The target was a GNAT family N-acetyltransferase from Carnobacteriaceae, and the sequence shown may be only one domain of it. Enzymes of this family move an acetyl group from acetyl-CoA onto an acceptor molecule. The binder was a nanobody, a single antibody domain of 118 residues that meets its target mostly through three loops, CDR1 to CDR3.

Target sequence: MEFVKKGNSFVYEVDGQLLGEITYAFVKDNVIDVNHTYVSETLRGQGIAKKLVDTVVAYAKEEQLKIIPTCPYVVALFEKDDVYQEIMFKQ

Starting nanobody: EVQLQASGGGLVQPGGSLRLSCAASGITSNIVDMSWYRQAPGKQREVVATIYYRGIIVYQDSVEGRFTISRDMAKNTVYLQMNSLKPEDTAVYFCNARLFDPNSEQYWGQGTQVTVSS

A model of the two together, with the target as the first chain:
């Protein structure tokens, strides 16, 4: 399963159909607001949302960015799992 | 129904100050952030300042140090204190609230005009 970067999104498409997406926006030069996650009902229960989050986290680490989580799924995941604390934007 | 009421705009000389207010009604405890945006004639709307849940604050570089966003949680009101105003701050200012939901619902207030001219 590969997620393709399209602009400010990482997407999973099959035959031109969007099945998964995570979207971010720059709020400062080195800070992104991760504000949208989508997983098609046909893919529910396969952990795709967490994989999308881990993809954008890996991207942020590679690009020396910090994340403000604002999408409900991402907010909940970051609150639950301490591994994401290093990538979170701190004031 | 969620409603945002923005106020406080006006005409001011360079170096002056204004304080914008945005009162929210119909909102529960589901606010992700509240923001001020601005739009100058012929320009795209741009974010000026955002206050996130838990109190994280982000400013556009051009206003940092001059503008202060704050929030009165009891009144569901966000403020923008604008000091050291410059002609380039002239714009219609809009408040915005984003709610916790899977569809990232946003609500916008009516714009309030800020004009900085000598």
């Amino acid at each position: 399963m590969e997620f393709v970067k399209k602009g400010n999104s990482f997407v999973y498409e099959v035959d031109g159909q969007l099945l998964g997406e995570i979207t971010y926006a720059f709020v400062k030069d080195n800070v992104i607001d991760v504000n949208h996650t989508y997983v098609s009902e046909t893919l529910r229960g396969q952990g795709i949302a967490k994989k999308l989050v881990d993809t954008v986290v890996a991207y942020a680490k590679e690009e020396q960015l910090k994340i403000i989580p604002t999408c409900p799924y991402v907010v909940a995941l970051f609150e639950k799992d301490d591994v994401y604390q290093e990538i979170m934007f701190k004031q | 129904e969620v409603q945002l009421q923005a106020s406080g705009g006006g005409l001011v000389q360079p170096g002056g100050s204004l304080r914008l207010s945005c009162a929210a009604s119909g909102i529960t405890s589901n606010i992700v952030d509240m923001s001020w945006y601005r739009q100058a004639p012929g320009k795209q709307r741009e974010v000026v300042a955002t206050i996130y849940y838990r109190g994280i604050i982000v400013y556009q570089d051009s206003v940092e140090g001059r503008f202060t966003i704050s929030r009165d949680m009891a009144k569901n009101t966000v403020y923008l204190q604008m000091n050291s105003l410059k002609p380039e701050d002239t714009a219609v200012y809009f408040c915005n609230a984003r709610l916790f939901d899977p569809n990232s619902e946003q609500y916008w207030g009516q714009g309030t005009q800020v004009t900085v001219s000598s």

Both chains were numbered sequentially from the first residue shown, so the nanobody numbers do not follow an antibody scheme. Every structure, contact and verdict on binding below was computed; none was measured in an experiment.

The site on the target combined three kinds of structure. Strands supplied V27, K28, D33, N35 and H36, along with I68 and P69. Helices supplied P72, V75 and E79. Loops supplied D29, T70, C71, F89 and Q91. The surface was therefore mixed: greasy patches around V27, I68, V75 and F89, a positive charge at K28, and negative charges at D29, D33 and E79. Each variant below was built on the parent, meaning the best design up to that point.

The first variant carried one substitution in CDR2, R54→K. The starting nanobody had no reliably modelled placement on the target, so nothing certain could be said about what R54 touched. The substitution was predicted to be advantageous, and the K54 variant became the parent. In its model, K54 formed a salt bridge with the target's E79. Opposite charges suit each other there, but arginine is positive too, so charge alone did not explain the preference for lysine.

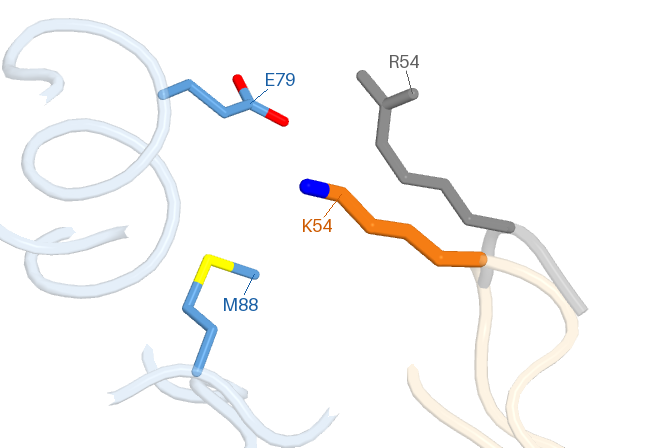
R54→K in CDR2, shown with target residues E79 and M88. Only one of the repeated predictions is pictured each time, with dashes for its possible hydrogen bonds; the description keeps to bonds found in a majority of the models.

The next variant paired I56→E in CDR2 with D101→L in CDR3. In the parent, I56 lay against the target's F89, while D101 made only slight contact with P72. The pair was predicted to be damaging, and the parent stayed. Neither new residue could be placed with confidence. Glutamate put a charge where a greasy side chain had met an aromatic ring, which may have hurt, but the two substitutions could not be separated.

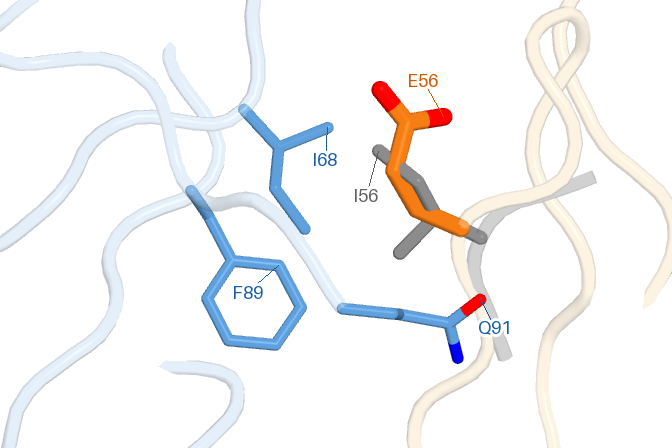
I56→E in CDR2, shown with target residues I68, F89 and Q91.

Two CDR3 substitutions followed together, R98→H and D101→Y. The parent's R98 was busy: it formed a salt bridge with the target's D33, and it both hydrogen-bonded to and rested against T70. D101 again only grazed P72. This variant was predicted to be severely damaging and was dropped. The model no longer gave a dependable placement for either residue. Histidine is smaller than arginine and often uncharged, so a weakened pairing with D33 was a plausible cause, though D101→Y may have contributed.

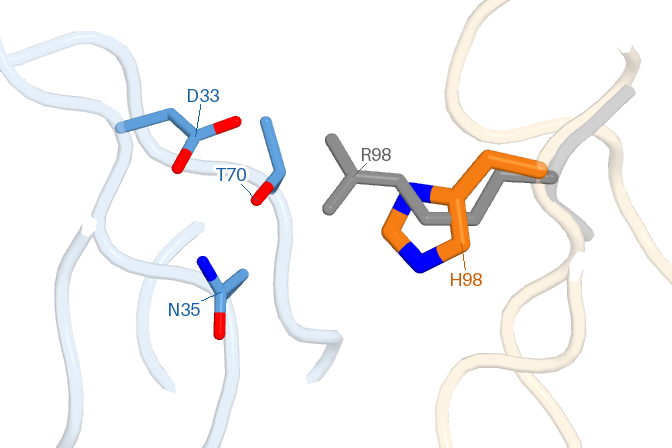
R98→H in CDR3, shown with target residues D33, N35 and T70.

I56→H then tested CDR2 position 56 alone. The parent's isoleucine still sat against F89 of the target. Histidine there was predicted to be highly damaging, so I56 was kept. No trustworthy set of contacts remained for H56. The likely reason was polarity: histidine is a poorer match than isoleucine for a greasy contact.

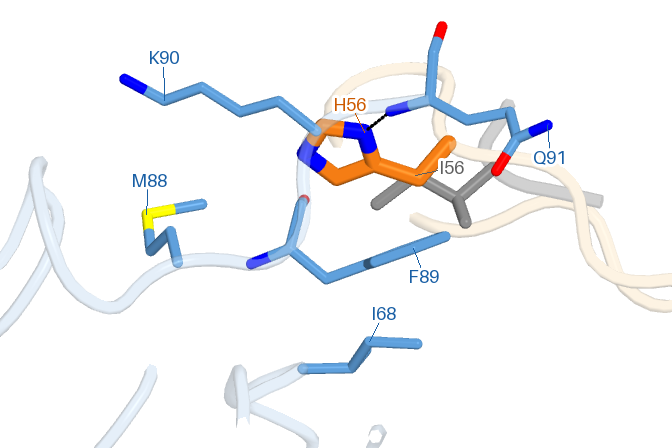
I56→H in CDR2, shown with target residues I68, M88, F89, K90 and Q91.

Another variant joined I57→Q in CDR2 to F100→V in CDR3. I57 used its backbone, not its side chain, to hydrogen-bond to the target's Q91. F100 pressed its ring against P72 and V75. Together the substitutions were predicted to be strongly damaging, and the parent was unchanged. Neither replacement had a confidently modelled position. Valine is much smaller than phenylalanine and would be expected to fill less space beside P72 and V75, but the share of the loss due to I57→Q stayed unknown.

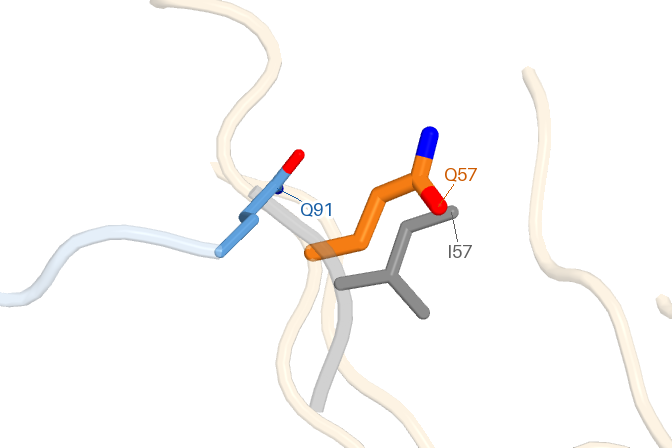
I57→Q in CDR2, shown with target residue Q91.

Position 57 was next changed by itself, I57→Y. The isoleucine's one listed contact was the backbone hydrogen bond to Q91. Tyrosine was predicted to be advantageous, and the variant became the new parent. Y57 kept the backbone bond and also laid its side chain against Q91. The larger aromatic side chain probably covered more of the target.

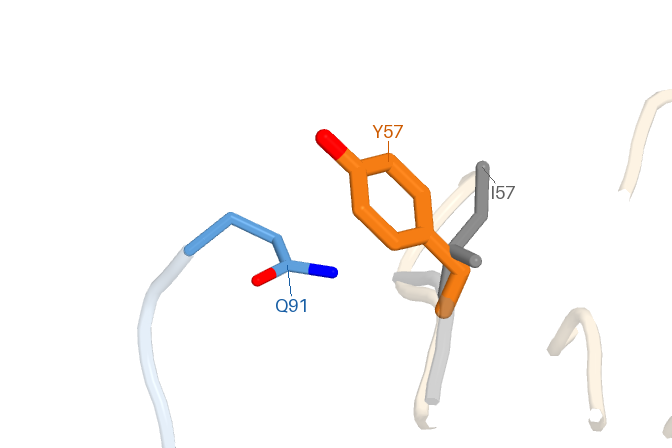
I57→Y in CDR2, shown with target residue Q91.

Two swaps between positively charged residues came as a pair: K54→R in CDR2, which restored the starting residue, and R98→K in CDR3. K54 held the salt bridge with the target's E79, and R98 held the one with D33 plus a hydrogen bond to T70. The variant was predicted to be severely damaging, and the parent was retained. Neither contact set survived in a reliable model. Since both substitutions preserved charge, the size or shape of at least one side chain probably mattered as well.

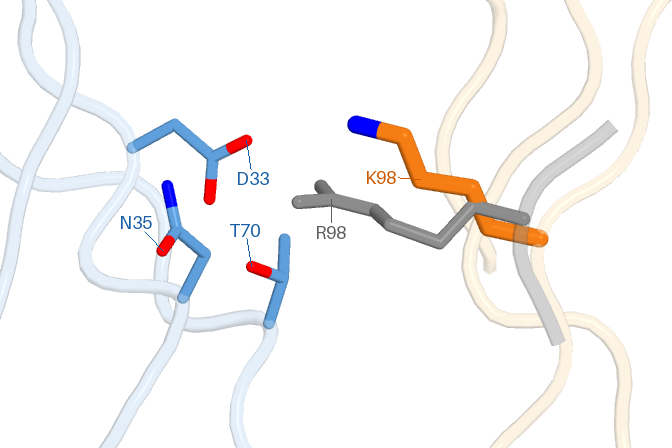
R98→K in CDR3, shown with target residues D33, N35 and T70.

Y52→R was a single substitution in CDR2. The parent's Y52 covered I68 and T70 on the target. Arginine was predicted to be highly damaging there, so the tyrosine remained. R52 had no placement that could be trusted. A likely explanation is that a charged, non-aromatic chain was a poor replacement for a ring resting on greasy I68.

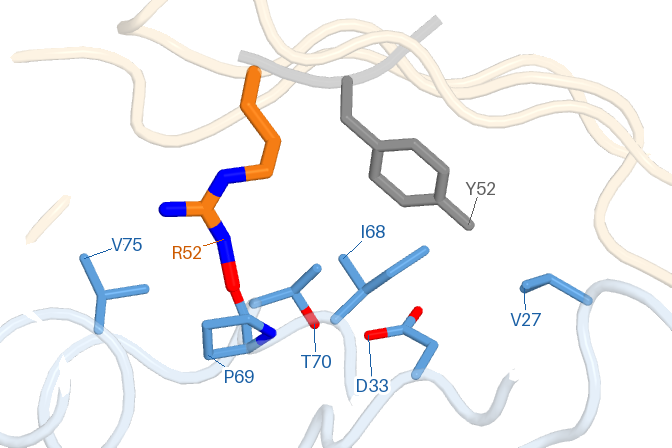
Y52→R in CDR2, shown with target residues V27, D33, I68, P69, T70 and V75.

D101→T and S104→G altered CDR3 at two points. In this parent, D101 had no lasting contact with the target, and S104 only brushed N35. The pair was predicted to be strongly advantageous and was carried forward as the parent. T101 now lightly met P72, while G104 touched nothing consistently. Such small changes in contact did not explain so large a gain, nor did they show which substitution produced it.

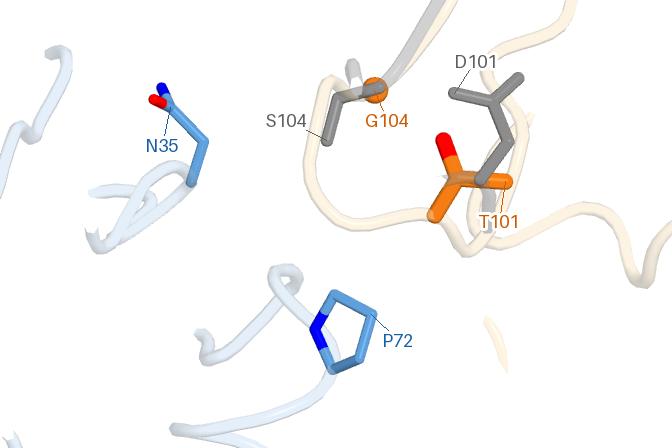
D101→T and S104→G in CDR3, shown with target residues N35 and P72.

Y57→I returned CDR2 position 57 to its starting residue. Y57 made the backbone hydrogen bond to the target's Q91 and covered it with its side chain. The reversal was predicted to be damaging, and Y57 stayed in the parent. I57 kept the backbone bond but lost the side-chain contact. This fitted the earlier inference that tyrosine helped through its bulk against Q91.

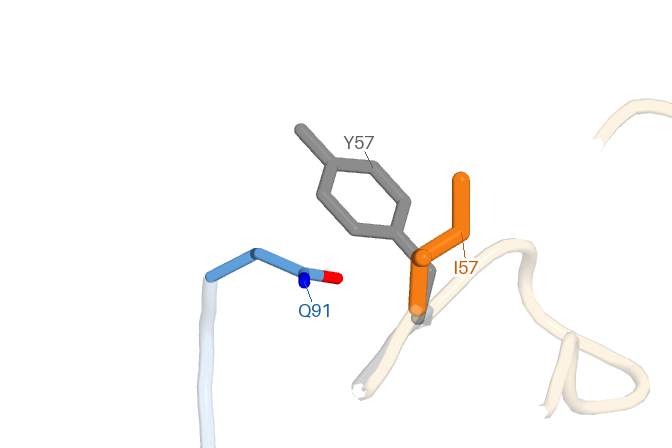
Y57→I in CDR2, shown with target residue Q91.

The following variant combined D33→A in CDR1 with Y59→I in CDR2. The nanobody's D33 lay near the target's own D33, two negative charges close together. Y59 made a backbone hydrogen bond to the target's K28. The pair was predicted to be advantageous, and this variant became the parent. A33 had no steady contact, and I59 only skimmed K28. Nearby, I56 moved from F89 to I68, and R98 no longer rested against T70. Relief of the repulsion between the two aspartates may have outweighed these losses, but the contribution of Y59→I was not isolated.

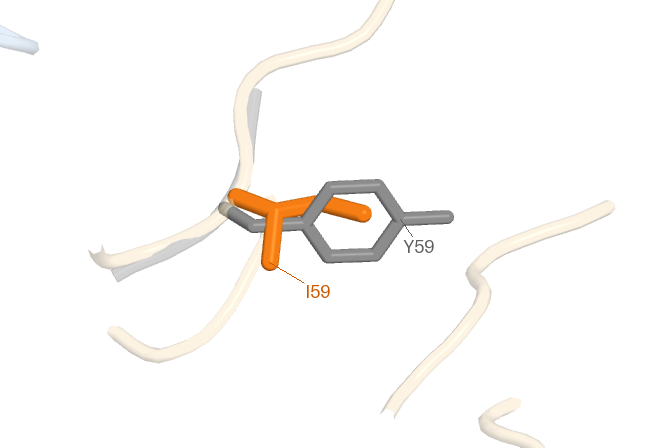
Y59→I in CDR2, with no target residue close enough to be drawn.

T101→G changed one CDR3 residue. The parent's threonine made slight contact with the target's P72. Glycine was predicted to be damaging, and T101 was kept. G101 still made a similarly slight contact with P72, so the contacts did not account for the loss. Glycine's missing side chain may have mattered in some way they did not capture.

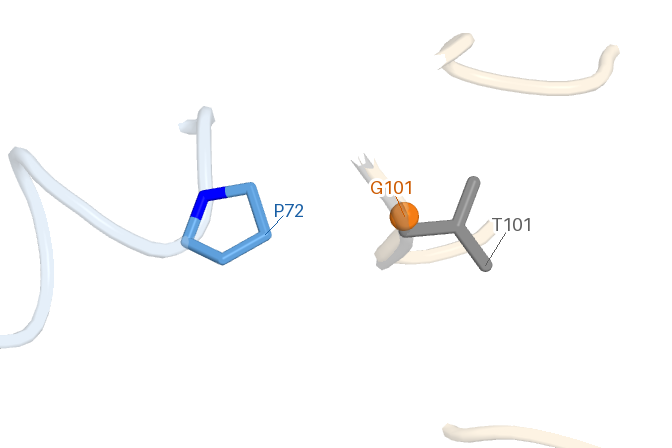
T101→G in CDR3, shown with target residue P72.

F100→S tested the large CDR3 aromatic on its own. F100 was lodged against P72 and V75 of the target. The substitution was predicted to be severely damaging, and the parent stood. S100 made only fleeting contact with T70 and P72, and its contact with V75 was gone. Serine is small and polar, so it probably could not replace the greasy surface of the ring.

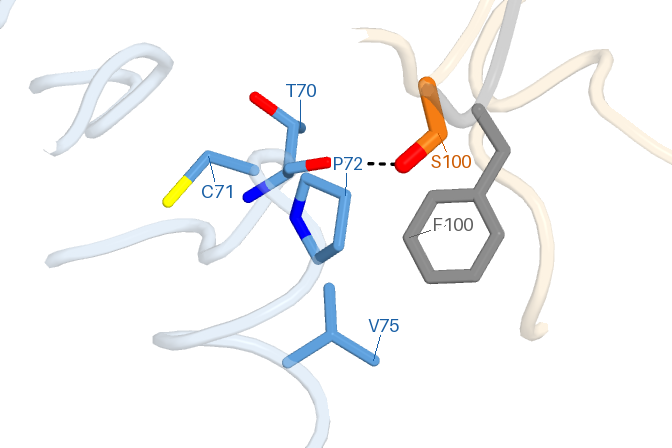
F100→S in CDR3, shown with target residues T70, C71, P72 and V75.

Two CDR2 positions changed together in Y57→L and I59→R. Y57 held Q91 through both backbone and side chain, while I59 merely skirted K28. This variant was predicted to be damaging and was not adopted. L57 kept only the backbone bond, and R59 still did no more than skim K28. Elsewhere, Y52 gained a hydrogen bond to the target's D33, and I56 shifted from I68 back to F89. Loss of the tyrosine's cover on Q91 was a likely contributor, but the effect of R59 remained unresolved.

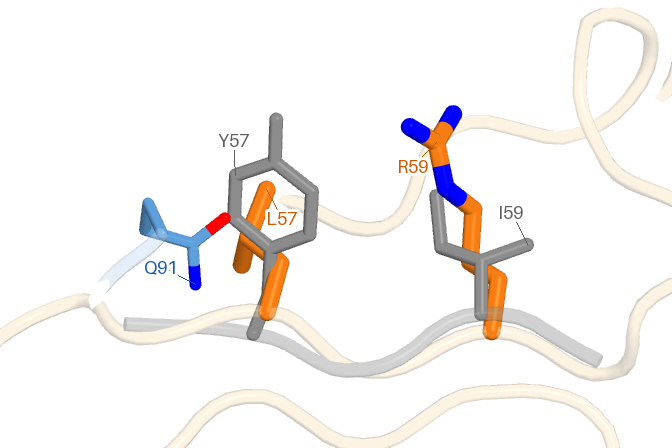
Y57→L and I59→R in CDR2, shown with target residue Q91.

The same two positions were changed again, this time as Y57→I and I59→Y, both starting residues. The parent's contacts were as before: Y57 on Q91 and I59 lightly at K28. The pair was predicted to be damaging, so the parent remained. I57 kept its backbone bond to Q91 without the side-chain contact. Y59 regained its backbone bond to K28, and I56 added a contact with F89. These gains apparently did not make up for losing the larger side chain at 57.

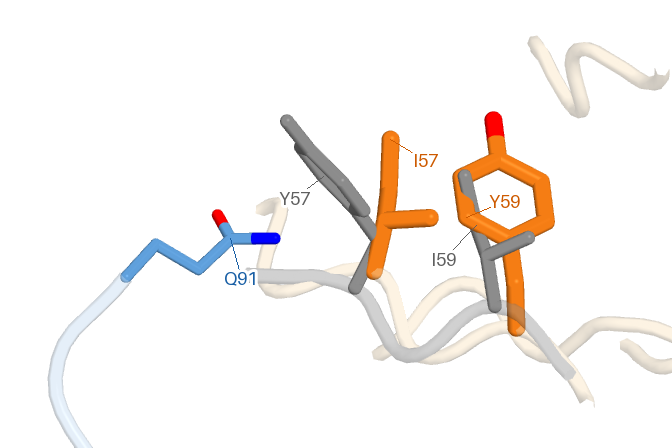
Y57→I and I59→Y in CDR2, shown with target residue Q91.

V58→W in CDR2 was then joined to F100→V in CDR3. V58 nestled against the target's V27 and K28, and F100 against P72 and V75. The variant was predicted to be highly damaging and was set aside. Neither W58 nor V100 had a dependable modelled position. Tryptophan may have been too large for the space valine occupied, and valine too small for that of phenylalanine, but the pair did not show which mattered more.

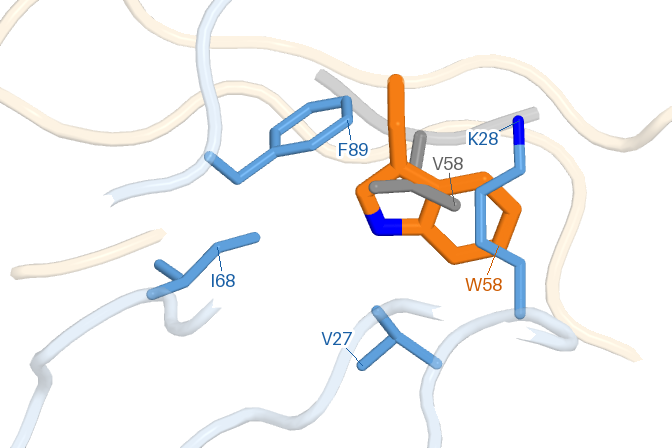
V58→W in CDR2, shown with target residues V27, K28, I68 and F89.

Y52→L and Y53→L replaced two neighboring tyrosines in CDR2. Y52 covered I68 and T70 on the target, and Y53 leaned on V75. Their joint replacement was predicted to be strongly damaging, and the parent was not changed. Neither leucine could be placed reliably. Leucine is greasy but lacks an aromatic ring, so greasiness alone was probably not enough at one or both positions.

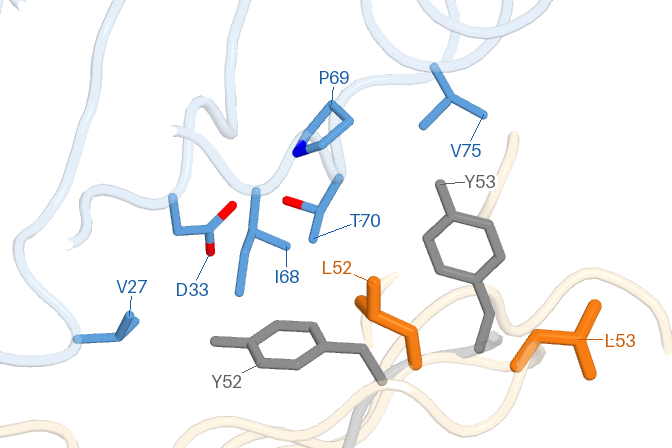
Y52→L and Y53→L in CDR2, shown with target residues V27, D33, I68, P69, T70 and V75.

The best design overall was therefore the variant that introduced D33→A and Y59→I, on top of R54→K, I57→Y, D101→T and S104→G. It was predicted to be far better than the starting nanobody, and its modelled placement was confident.

Final nanobody: EVQLQASGGGLVQPGGSLRLSCAASGITSNIVAMSWYRQAPGKQREVVATIYYKGIYVIQDSVEGRFTISRDMAKNTVYLQMNSLKPEDTAVYFCNARLFTPNGEQYWGQGTQVTVSS

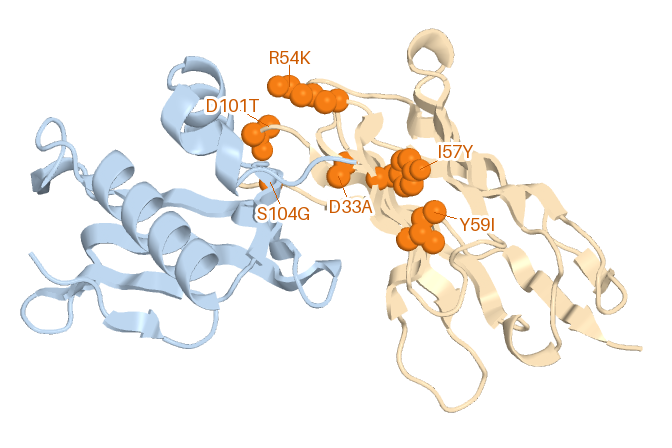
The whole final complex, with the target in pale blue, the nanobody in pale orange and the side chains that differ from the start as orange spheres.

Taken together, the predictions favored a binder that met this target with aromatic and greasy side chains, framed by well-placed charges. In CDR3, position 100 needed a large aromatic against P72 and V75: serine alone was severely damaging, and valine failed in both pairs that included it. In CDR2, Y52 suited I68 and T70, and arginine did not. Y53 probably helped at V75, although it was tested only alongside Y52. Position 56 favored greasy isoleucine, which could settle on I68 or F89, over histidine and probably glutamate. Position 57 favored tyrosine, whose side chain added to a backbone bond with Q91 that isoleucine could also make. V58 fitted beside V27 and K28, with a tentative warning against tryptophan.

Among the charges, lysine was preferred to arginine at 54, facing E79. Arginine at 98 faced the target's D33, and its replacements by histidine and lysine both fared badly, though always in company. The framework residues D61 and E64 formed salt bridges with K28 in the final model but were never varied, and D61 also lay near the like-charged D29. V32 in CDR1, resting on T70, was likewise untested.

The predictions advised against placing a negative charge near the target's D33, though that lesson came from a paired change. They favored threonine over glycine at 101, for reasons the contacts did not reveal. Position 59 stayed open, because it was never changed alone.